Antibody Fv variants against an Emcibacter LigA subunit domain protein

Target, the extradiol ring-cleavage dioxygenase LigAB LigA subunit domain-containing protein from Emcibacter: MSVNALEAALWQLYLHPGDADSFRSDAASYAADYRVTDKERELLVSVDVMGLIDHGVNSLLVLMAFQTIYGPERLHDYFDIVNAPAA

Starting Fv, with the heavy chain (HC) and light chain (LC) each numbered sequentially: VH: QVQLVQSGAEVKKPGASVKVSCKASGYTFTGYYIHWVRQAPGQGLEWMGETLFNLGLTTYNEKFKGKATMTRDTSTSTAYMELSSLRSEDTAVYYCTISFPGYLYLAYWGQGTLVTVSS VL: DIVMTQTPLSLSVTPGQPASISCRSSQSLLTIFGNTYLEWYLQKPGQSPKLLIYKVSNRASGVPDRFSGSGSGTGFTLKISRVEAEDVGVYYCFQQKGYPYTFGGGTKLEIK

All structures here are computed, and every effect on binding is a judgement drawn from a predicted interface, not a measurement.

1. HC T58I replaces a CDR-H2 threonine that has no lasting contact with the target. The substitution is predicted to make for a better binder than the starting design, and this variant becomes the incumbent. Ile58 makes no contact either, but HC Leu55 now rests against target Ile81, and HC Leu104 against target Glu73. The benefit is probably indirect, perhaps a small shift in how the loops sit.

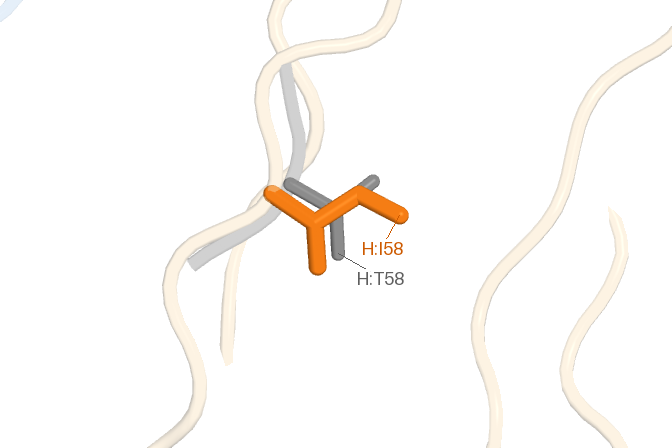
HC T58I, with no target residue near enough to draw; close-ups show the old side chain in gray, the new one in orange and target residues in blue. Only one of the repeated predictions is pictured each time, with dashes for its possible hydrogen bonds; some don't hold up in repeat predictions, and the text doesn't count them.

2. HC F100W enlarges a CDR-H3 aromatic residue that does not consistently reach the target. The variant's engagement with the target likely fades, so the incumbent stays. Trp100 finds no partner of its own. HC Tyr103 gains a hydrogen bond to target Asp21, but HC Leu57 leaves target Ile81 and LC Tyr99 loses its bond to target His76. In this background the larger ring seems to disturb other contacts without adding any itself.

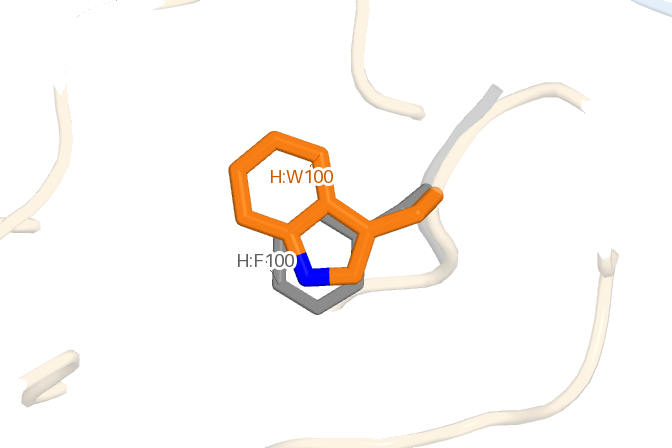
HC F100W, with no target residue within drawing range.

3. HC S99E changes a CDR-H3 serine that only grazes target Arg74. If it is engineered into this binder, the target is expected to find it a tighter partner, and the substitution is carried forward. Glu99 forms a salt bridge with Arg74, while HC Leu104 gives up its contact with that arginine. The longer, negatively charged side chain probably suits the guanidinium group better than a short hydroxyl does.

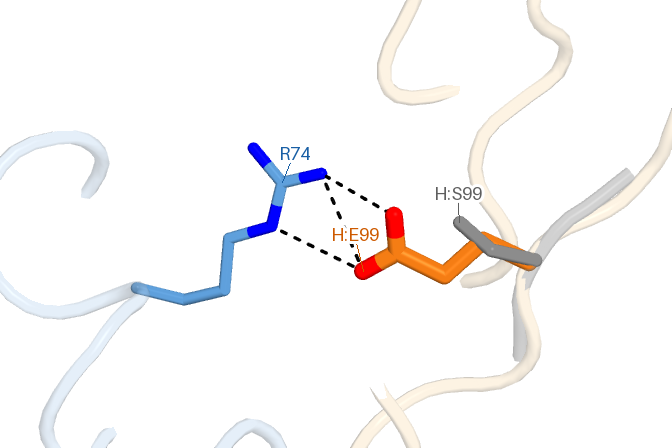
HC S99E beside target Arg74.

4. HC Y33F, HC Y103I and LC Y101F remove hydroxyl groups from both chains. HC Tyr33, in CDR-H1, lies against target Tyr70, Arg74 and Asp77 and hydrogen-bonds to Asp77. HC Tyr103 bonds to target Asp21, and LC Tyr101 brushes target Arg74. After these substitutions, the predicted affinity is far lower, and they are dropped. The Fv docks differently, with HC Phe33 on target His76 and Phe79, HC Ile103 on target Asn83 and LC Phe101 on target His76. The lost hydrogen bonds may have fixed the original orientation, though no one change can be blamed.

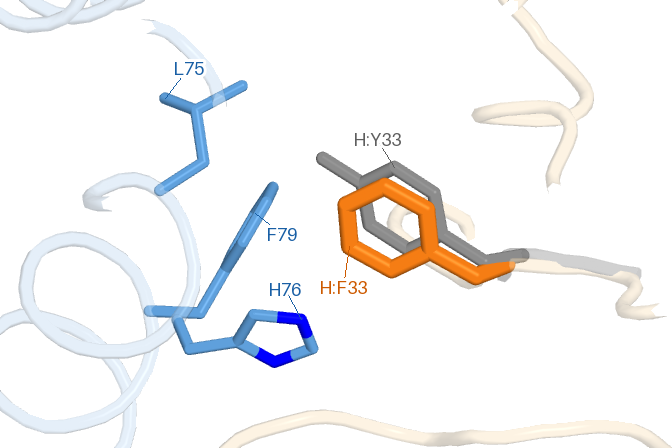
HC Y33F with target Leu75, His76 and Phe79, the two binder models superimposed.

5. LC F33K puts a positive charge in CDR-L1, where the phenylalanine covers target Pro72 and Glu73. The binder with this substitution roughly matches the incumbent in predicted binding and is not adopted. Lys33 keeps the Pro72 contact but forms no salt bridge with Glu73. Elsewhere, HC Phe29 picks up target Tyr70 and HC Leu104 regains target Arg74. The aliphatic part of lysine may be enough to stand in for the ring.

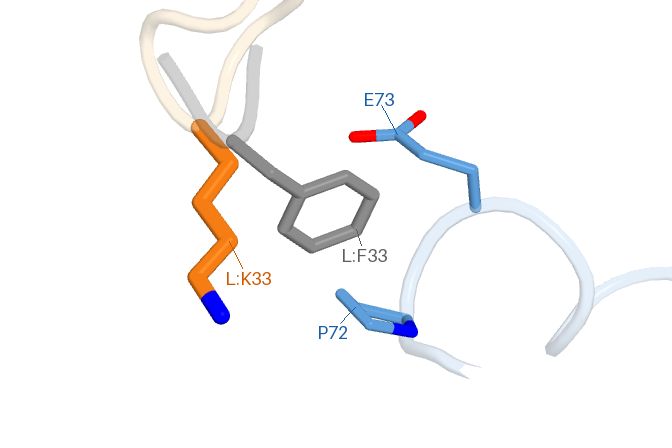
LC F33K beside target Pro72 and Glu73.

6. HC T28R, F29Y and L104F alter CDR-H1 and CDR-H3. HC Thr28 hydrogen-bonds to the backbone of target Ser25, HC Phe29 nestles among target Phe23, Arg24, Val47 and Ile69, and HC Leu104 touches target Glu73. By the model's reckoning, the variant is about as good a binder as the incumbent, which stays. HC Arg28 has no partner and HC Tyr29 retains only Arg24, whereas HC Phe104 spreads over target Tyr70, Gly71, Glu73 and Arg74. LC Asn35 and Tyr37 gain hydrogen bonds to Glu73, while HC Asn54 and Gly102 lose theirs to Tyr70. Gains and losses appear to cancel.

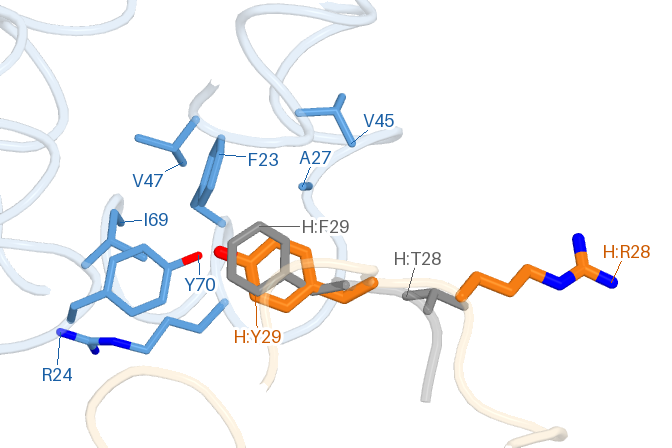
HC F29Y and T28R with target residues including Phe23, Arg24, Val47 and Ile69.

7. HC Y33N, HC L104M and LC Y37F come together. HC Tyr33 spans target Tyr70, Arg74 and Asp77, while HC Leu104 and LC Tyr37 both lean on target Glu73. Against the target, this set makes for a much worse binder in the prediction and is discarded. The Fv cannot be placed reliably, so no new contacts can be read. Losing the Tyr33 ring and its bond to Asp77 is a plausible cause, but the other substitutions may contribute.

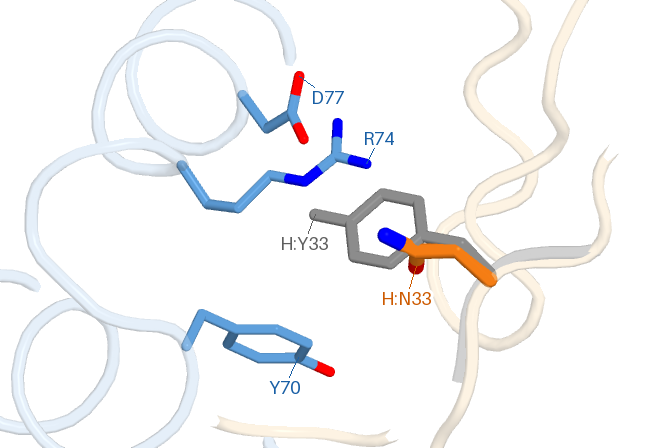
HC Y33N superimposed on the incumbent's complex, beside target Tyr70, Arg74 and Asp77.

8. HC Y33E, made alone, puts an acid in place of the tyrosine that contacts target Tyr70, Arg74 and Asp77. The variant's engagement likely fades sharply, and the incumbent stays. Glu33 forms a salt bridge with Arg74, but its charge sits close to that of Asp77 and it no longer touches Tyr70. HC Gly102 loses its backbone bond with Tyr70, although HC Gly31 gains a bond to that residue. The site seems to need both a broad ring and a hydrogen-bond donor for Asp77, a combination that only tyrosine has supplied.

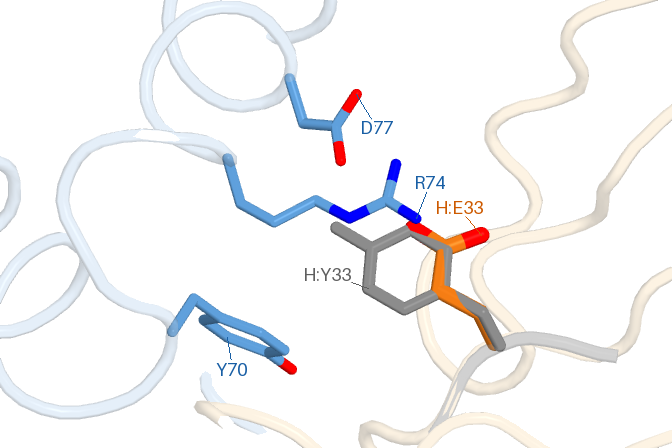
HC Y33E among target Tyr70, Arg74 and Asp77.

9. HC L52T, N54I and P101M all change neighbours of target Tyr70. HC Leu52 lies against it, and HC Asn54 hydrogen-bonds to it and to the backbone of target Ser46. HC Pro101 touches target Arg24, Ile69 and Tyr70, and its backbone bonds to Arg24. With these substitutions, the target is predicted to find the binder a far looser partner, and none is kept. No dependable docking emerges. Disturbing the surroundings of Tyr70 from several sides may be too much, but the individual effects cannot be separated.

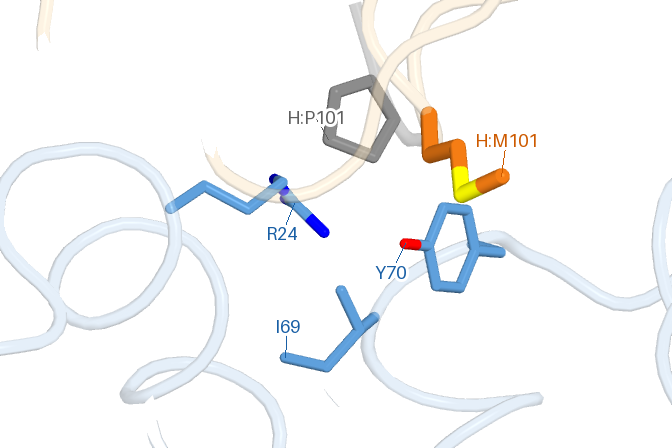
HC P101M superimposed on the incumbent's complex, beside target Arg24, Ile69 and Tyr70.

10. HC Y27N shrinks a CDR-H1 residue in marginal contact with target Arg24. After the substitution, the computed affinity is about the same, and the incumbent is retained. Asn27 has no persistent contact, and LC Asn35 gains a hydrogen bond to target Glu73. The ring at position 27 apparently contributes little in this arrangement.

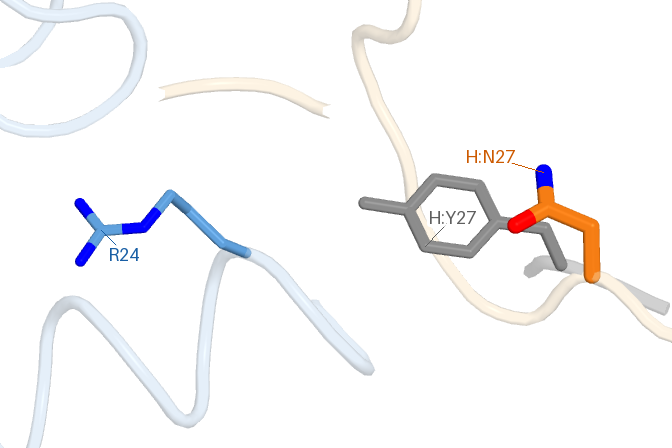
HC Y27N near target Arg24.

11. HC Y33G, HC E50D and LC N35K act around the target's Glu73 to Asp77 stretch. HC Tyr33 contacts target Tyr70, Arg74 and Asp77, HC Glu50 forms a salt bridge with Arg74 while lying near the like charge of Asp77, and LC Asn35 just reaches Glu73. The binder with this set is predicted to underperform the incumbent by a wide margin and is set aside. Its position on the target is too uncertain to interpret. Removing the Tyr33 side chain could be enough to explain this, so the result says little about the other substitutions.

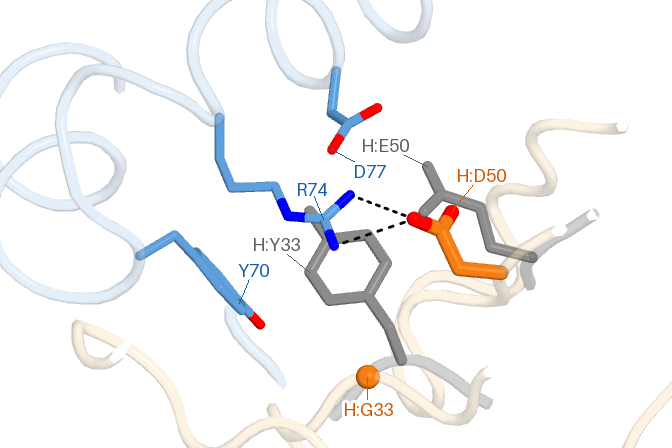
HC Y33G and E50D with target Tyr70, Arg74 and Asp77.

12. HC Y33D, L52F and E99Y replace the tyrosine bonded to target Asp77, the leucine against target Tyr70 and the glutamate paired with target Arg74. By the model's reckoning, the variant is a much weaker binder, and the incumbent stays. The Fv takes another orientation, in which HC Asp33 skims target His76, HC Phe52 meets target Leu75, and HC Tyr99 lies against and hydrogen-bonds to His76. These contacts presumably cannot make up for the lost hold on Tyr70, Arg74 and Asp77.

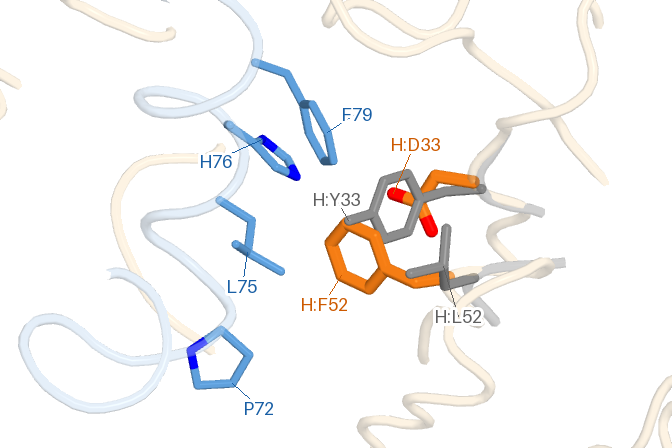
HC Y33D and L52F with target Pro72, Leu75, His76 and Phe79, the two binder models superimposed.

13. HC H35E changes a CDR-H1 histidine that only lightly touches target Arg74. Against the target, it is predicted to make for a far worse binder and is not kept. The binding orientation changes, and Glu35 has no stable target contact. So slight an original contact does not explain the loss. Another acid near HC Glu50 and Glu99 may crowd in too much negative charge, or the histidine may support the surrounding loops.

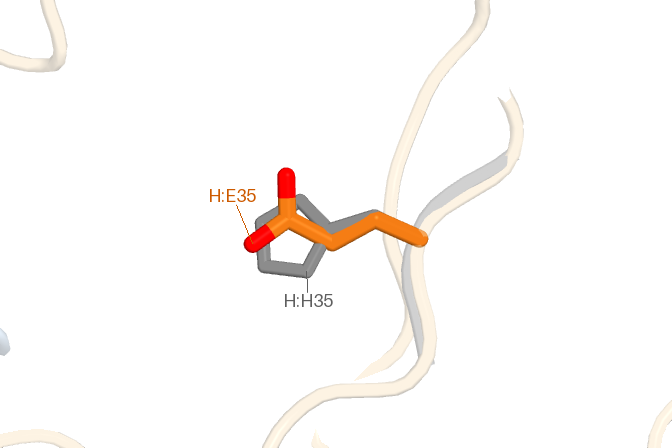
HC H35E with the two binder models superimposed and no target residue close enough to draw.

14. HC T28S, E50D and P101R touch each heavy-chain CDR. HC Thr28 bonds to the backbone of target Ser25, HC Glu50 pairs with target Arg74 close to Asp77, and HC Pro101 contacts target Arg24, Ile69 and Tyr70. The variant's engagement likely intensifies, and it becomes the incumbent. HC Ser28 keeps only faint contact with Ser25. The shorter HC Asp50 preserves the salt bridge without approaching Asp77, which may ease repulsion. HC Arg101 lies along Ile69 and Tyr70 and hydrogen-bonds to Tyr70 and the backbone of target Val45 and Ser46, while HC Phe29 withdraws from target Phe23, Val47 and Ile69. This variant alone cannot apportion the credit.

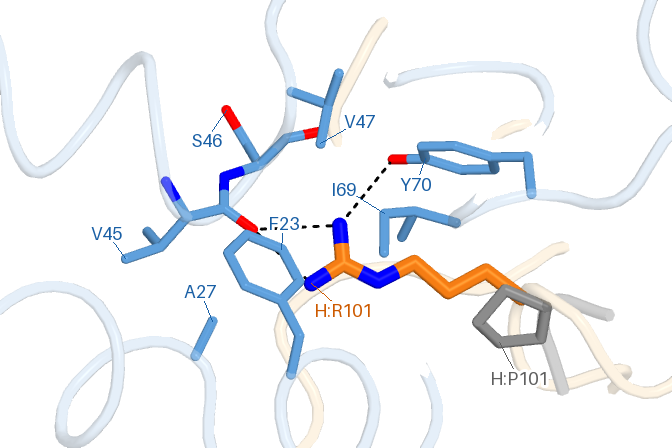
HC P101R with target residues including Val45, Ser46, Ile69 and Tyr70.

15. HC R101P restores proline in place of the arginine that bonds to target Val45, Ser46 and Tyr70. If it is engineered into this binder, the target is expected to find it a looser partner, so Arg101 stays. Pro101 rests on target Arg24, Ile69 and Tyr70, and HC Phe29 returns to target Phe23 and Val47. However, HC Thr30 leaves Val45, HC Leu55 leaves target Asp48 and HC Tyr103 leaves Arg24. Arginine therefore helps in this background, probably through hydrogen bonds that proline's side chain cannot make.

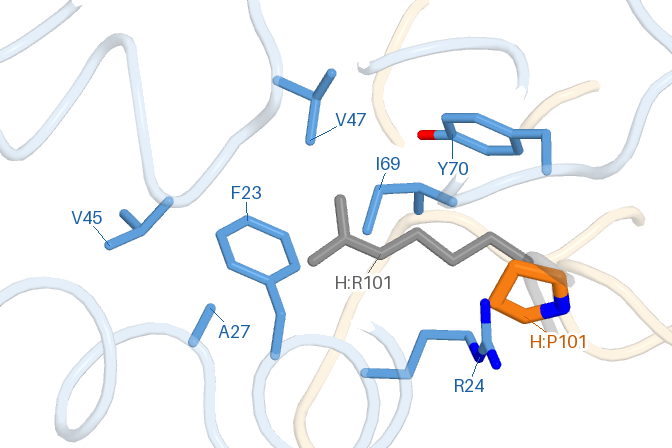
HC R101P with target residues including Arg24, Val45, Ile69 and Tyr70.

16. HC S28T, F100W and R101P are combined. HC Ser28 grazes target Ser25, HC Phe100 has no regular contact, and HC Arg101 bonds to target Val45, Ser46 and Tyr70. After these substitutions, the predicted affinity is higher, and the variant becomes the incumbent. HC Thr28 hydrogen-bonds to target Asp26 and the backbone of Ala27 and Ala28. HC Trp100 now lies against target Arg24 and Ser25, and HC Pro101 touches Arg24 and Ile69, with a backbone bond to Arg24. HC Phe29 gains target Phe23 and Ala27. F100W and R101P each lowered predicted binding alone, so their value seems to depend on context, perhaps a joint resettling of CDR-H1 and CDR-H3.

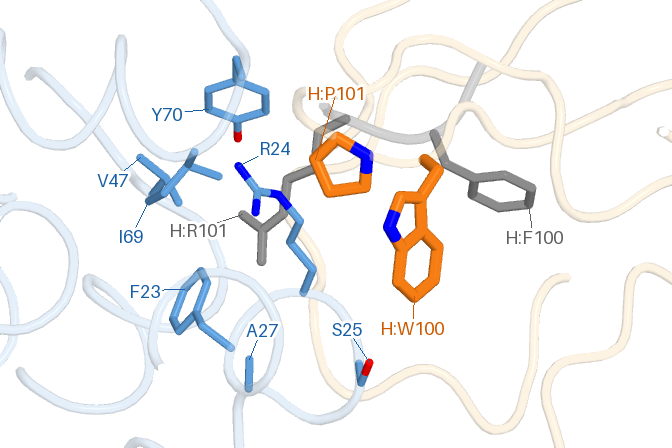
HC R101P and F100W with target residues including Phe23, Arg24, Ser25 and Ile69.

17. HC Y27Q, H35D and G102T alter CDR-H1 and CDR-H3. HC Tyr27 now bonds to the backbone of target Arg24, HC His35 brushes target Arg74, and HC Gly102 makes backbone-to-backbone hydrogen bonds with target Ile69 and Tyr70. The binder with this set is predicted to fall far short of the incumbent, which stays. HC Gln27 and Asp35 find no partners. HC Thr102 bonds to Arg24 and the backbone of Ile69 and Tyr70, but HC Pro101 loses its Arg24 bond and Ile69 contact. A side chain at 102 may displace the loop, although the acid at 35 is also suspect, given variant 13.

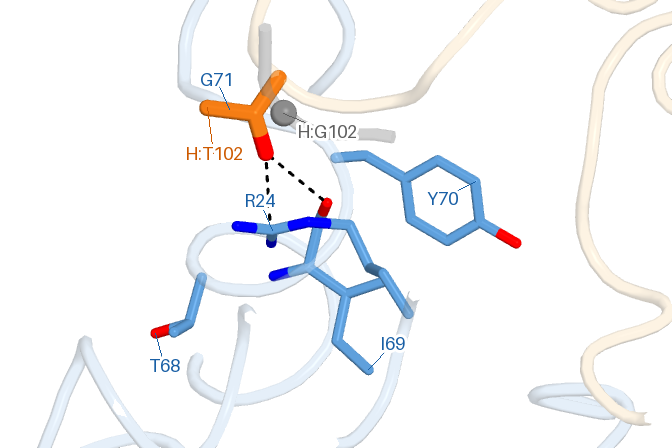
HC G102T with target Arg24, Thr68, Ile69, Tyr70 and Gly71.

18. HC P101E, HC L104D and LC N35G add acids to CDR-H3 and remove a CDR-L1 side chain. HC Pro101 contacts target Arg24 and Ile69, HC Leu104 skims target Tyr70 and Arg74, and LC Asn35 hydrogen-bonds to target Glu73. By the model's reckoning, the variant is a much weaker binder, and it is dropped. The Fv docks in a different way, with none of the new residues holding a contact. Charge is probably a poor replacement for the nonpolar fit against Ile69, and the lost Glu73 bond may add to the cost.

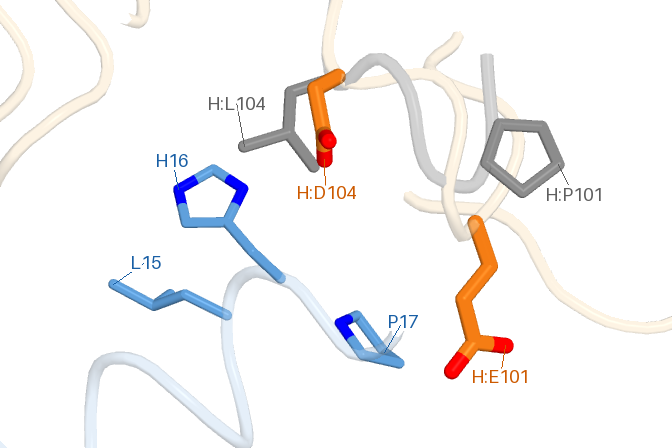
HC P101E and L104D with target Leu15, His16 and Pro17, the two binder models superimposed.

The best design overall is variant 16. It differs from the start by HC E50D, T58I, S99E and F100W, and it is predicted to bind far better, with a confidently modelled interface.

Final sequence: VH: QVQLVQSGAEVKKPGASVKVSCKASGYTFTGYYIHWVRQAPGQGLEWMGDTLFNLGLITYNEKFKGKATMTRDTSTSTAYMELSSLRSEDTAVYYCTIEWPGYLYLAYWGQGTLVTVSS VL: DIVMTQTPLSLSVTPGQPASISCRSSQSLLTIFGNTYLEWYLQKPGQSPKLLIYKVSNRASGVPDRFSGSGSGTGFTLKISRVEAEDVGVYYCFQQKGYPYTFGGGTKLEIK

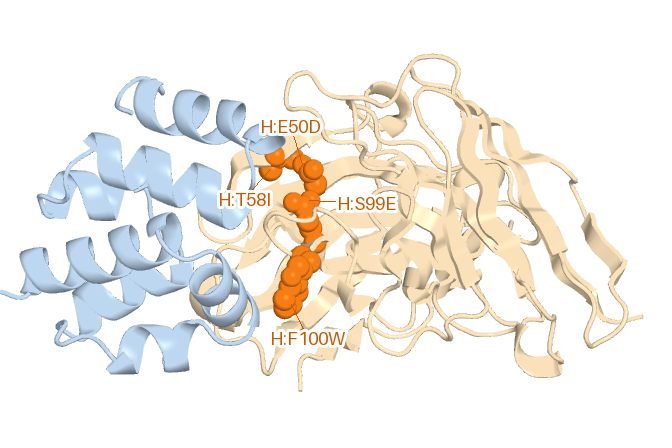
The final complex, with the target in pale blue, the binder in pale orange and the side chains that differ from the start as orange spheres.

The predictions favor a binder centred on target Tyr70, Arg74 and Asp77. HC 33 should be tyrosine, whose ring lies against these residues while it hydrogen-bonds to Asp77; every variant replacing it fares far worse. Arg74 is best met by acids placed clear of Asp77, here HC Glu99 and Asp50, though only Glu99 is shown to help on its own. Nonpolar HC Leu52 and Phe29 complete the surroundings of Tyr70, with Phe29 extending to target Phe23, Val47 and Ile69.

On the target's Arg24 to Ala28 side, the favored set is HC Thr28 for hydrogen bonding, Trp100 for a broad aromatic surface, and Pro101 and Gly102 for close backbone contact with target Arg24, Ile69 and Tyr70. Arginine at HC 101 is preferred to proline in the Ser28 and Phe100 background, so these positions are best judged together. Target Glu73 is held by neutral hydrogen-bond donors, LC Thr31, Asn35 and Tyr37, while LC 33 tolerates lysine without gain. Isoleucine is favored over threonine at HC 58 despite making no contact.

The predictions disfavor acids at HC 33 and 35, however close Arg74 may be. With less certainty, since the substitutions come in groups, they also disfavor acids at HC 101 and 104 and changing several neighbours of target Tyr70 at once.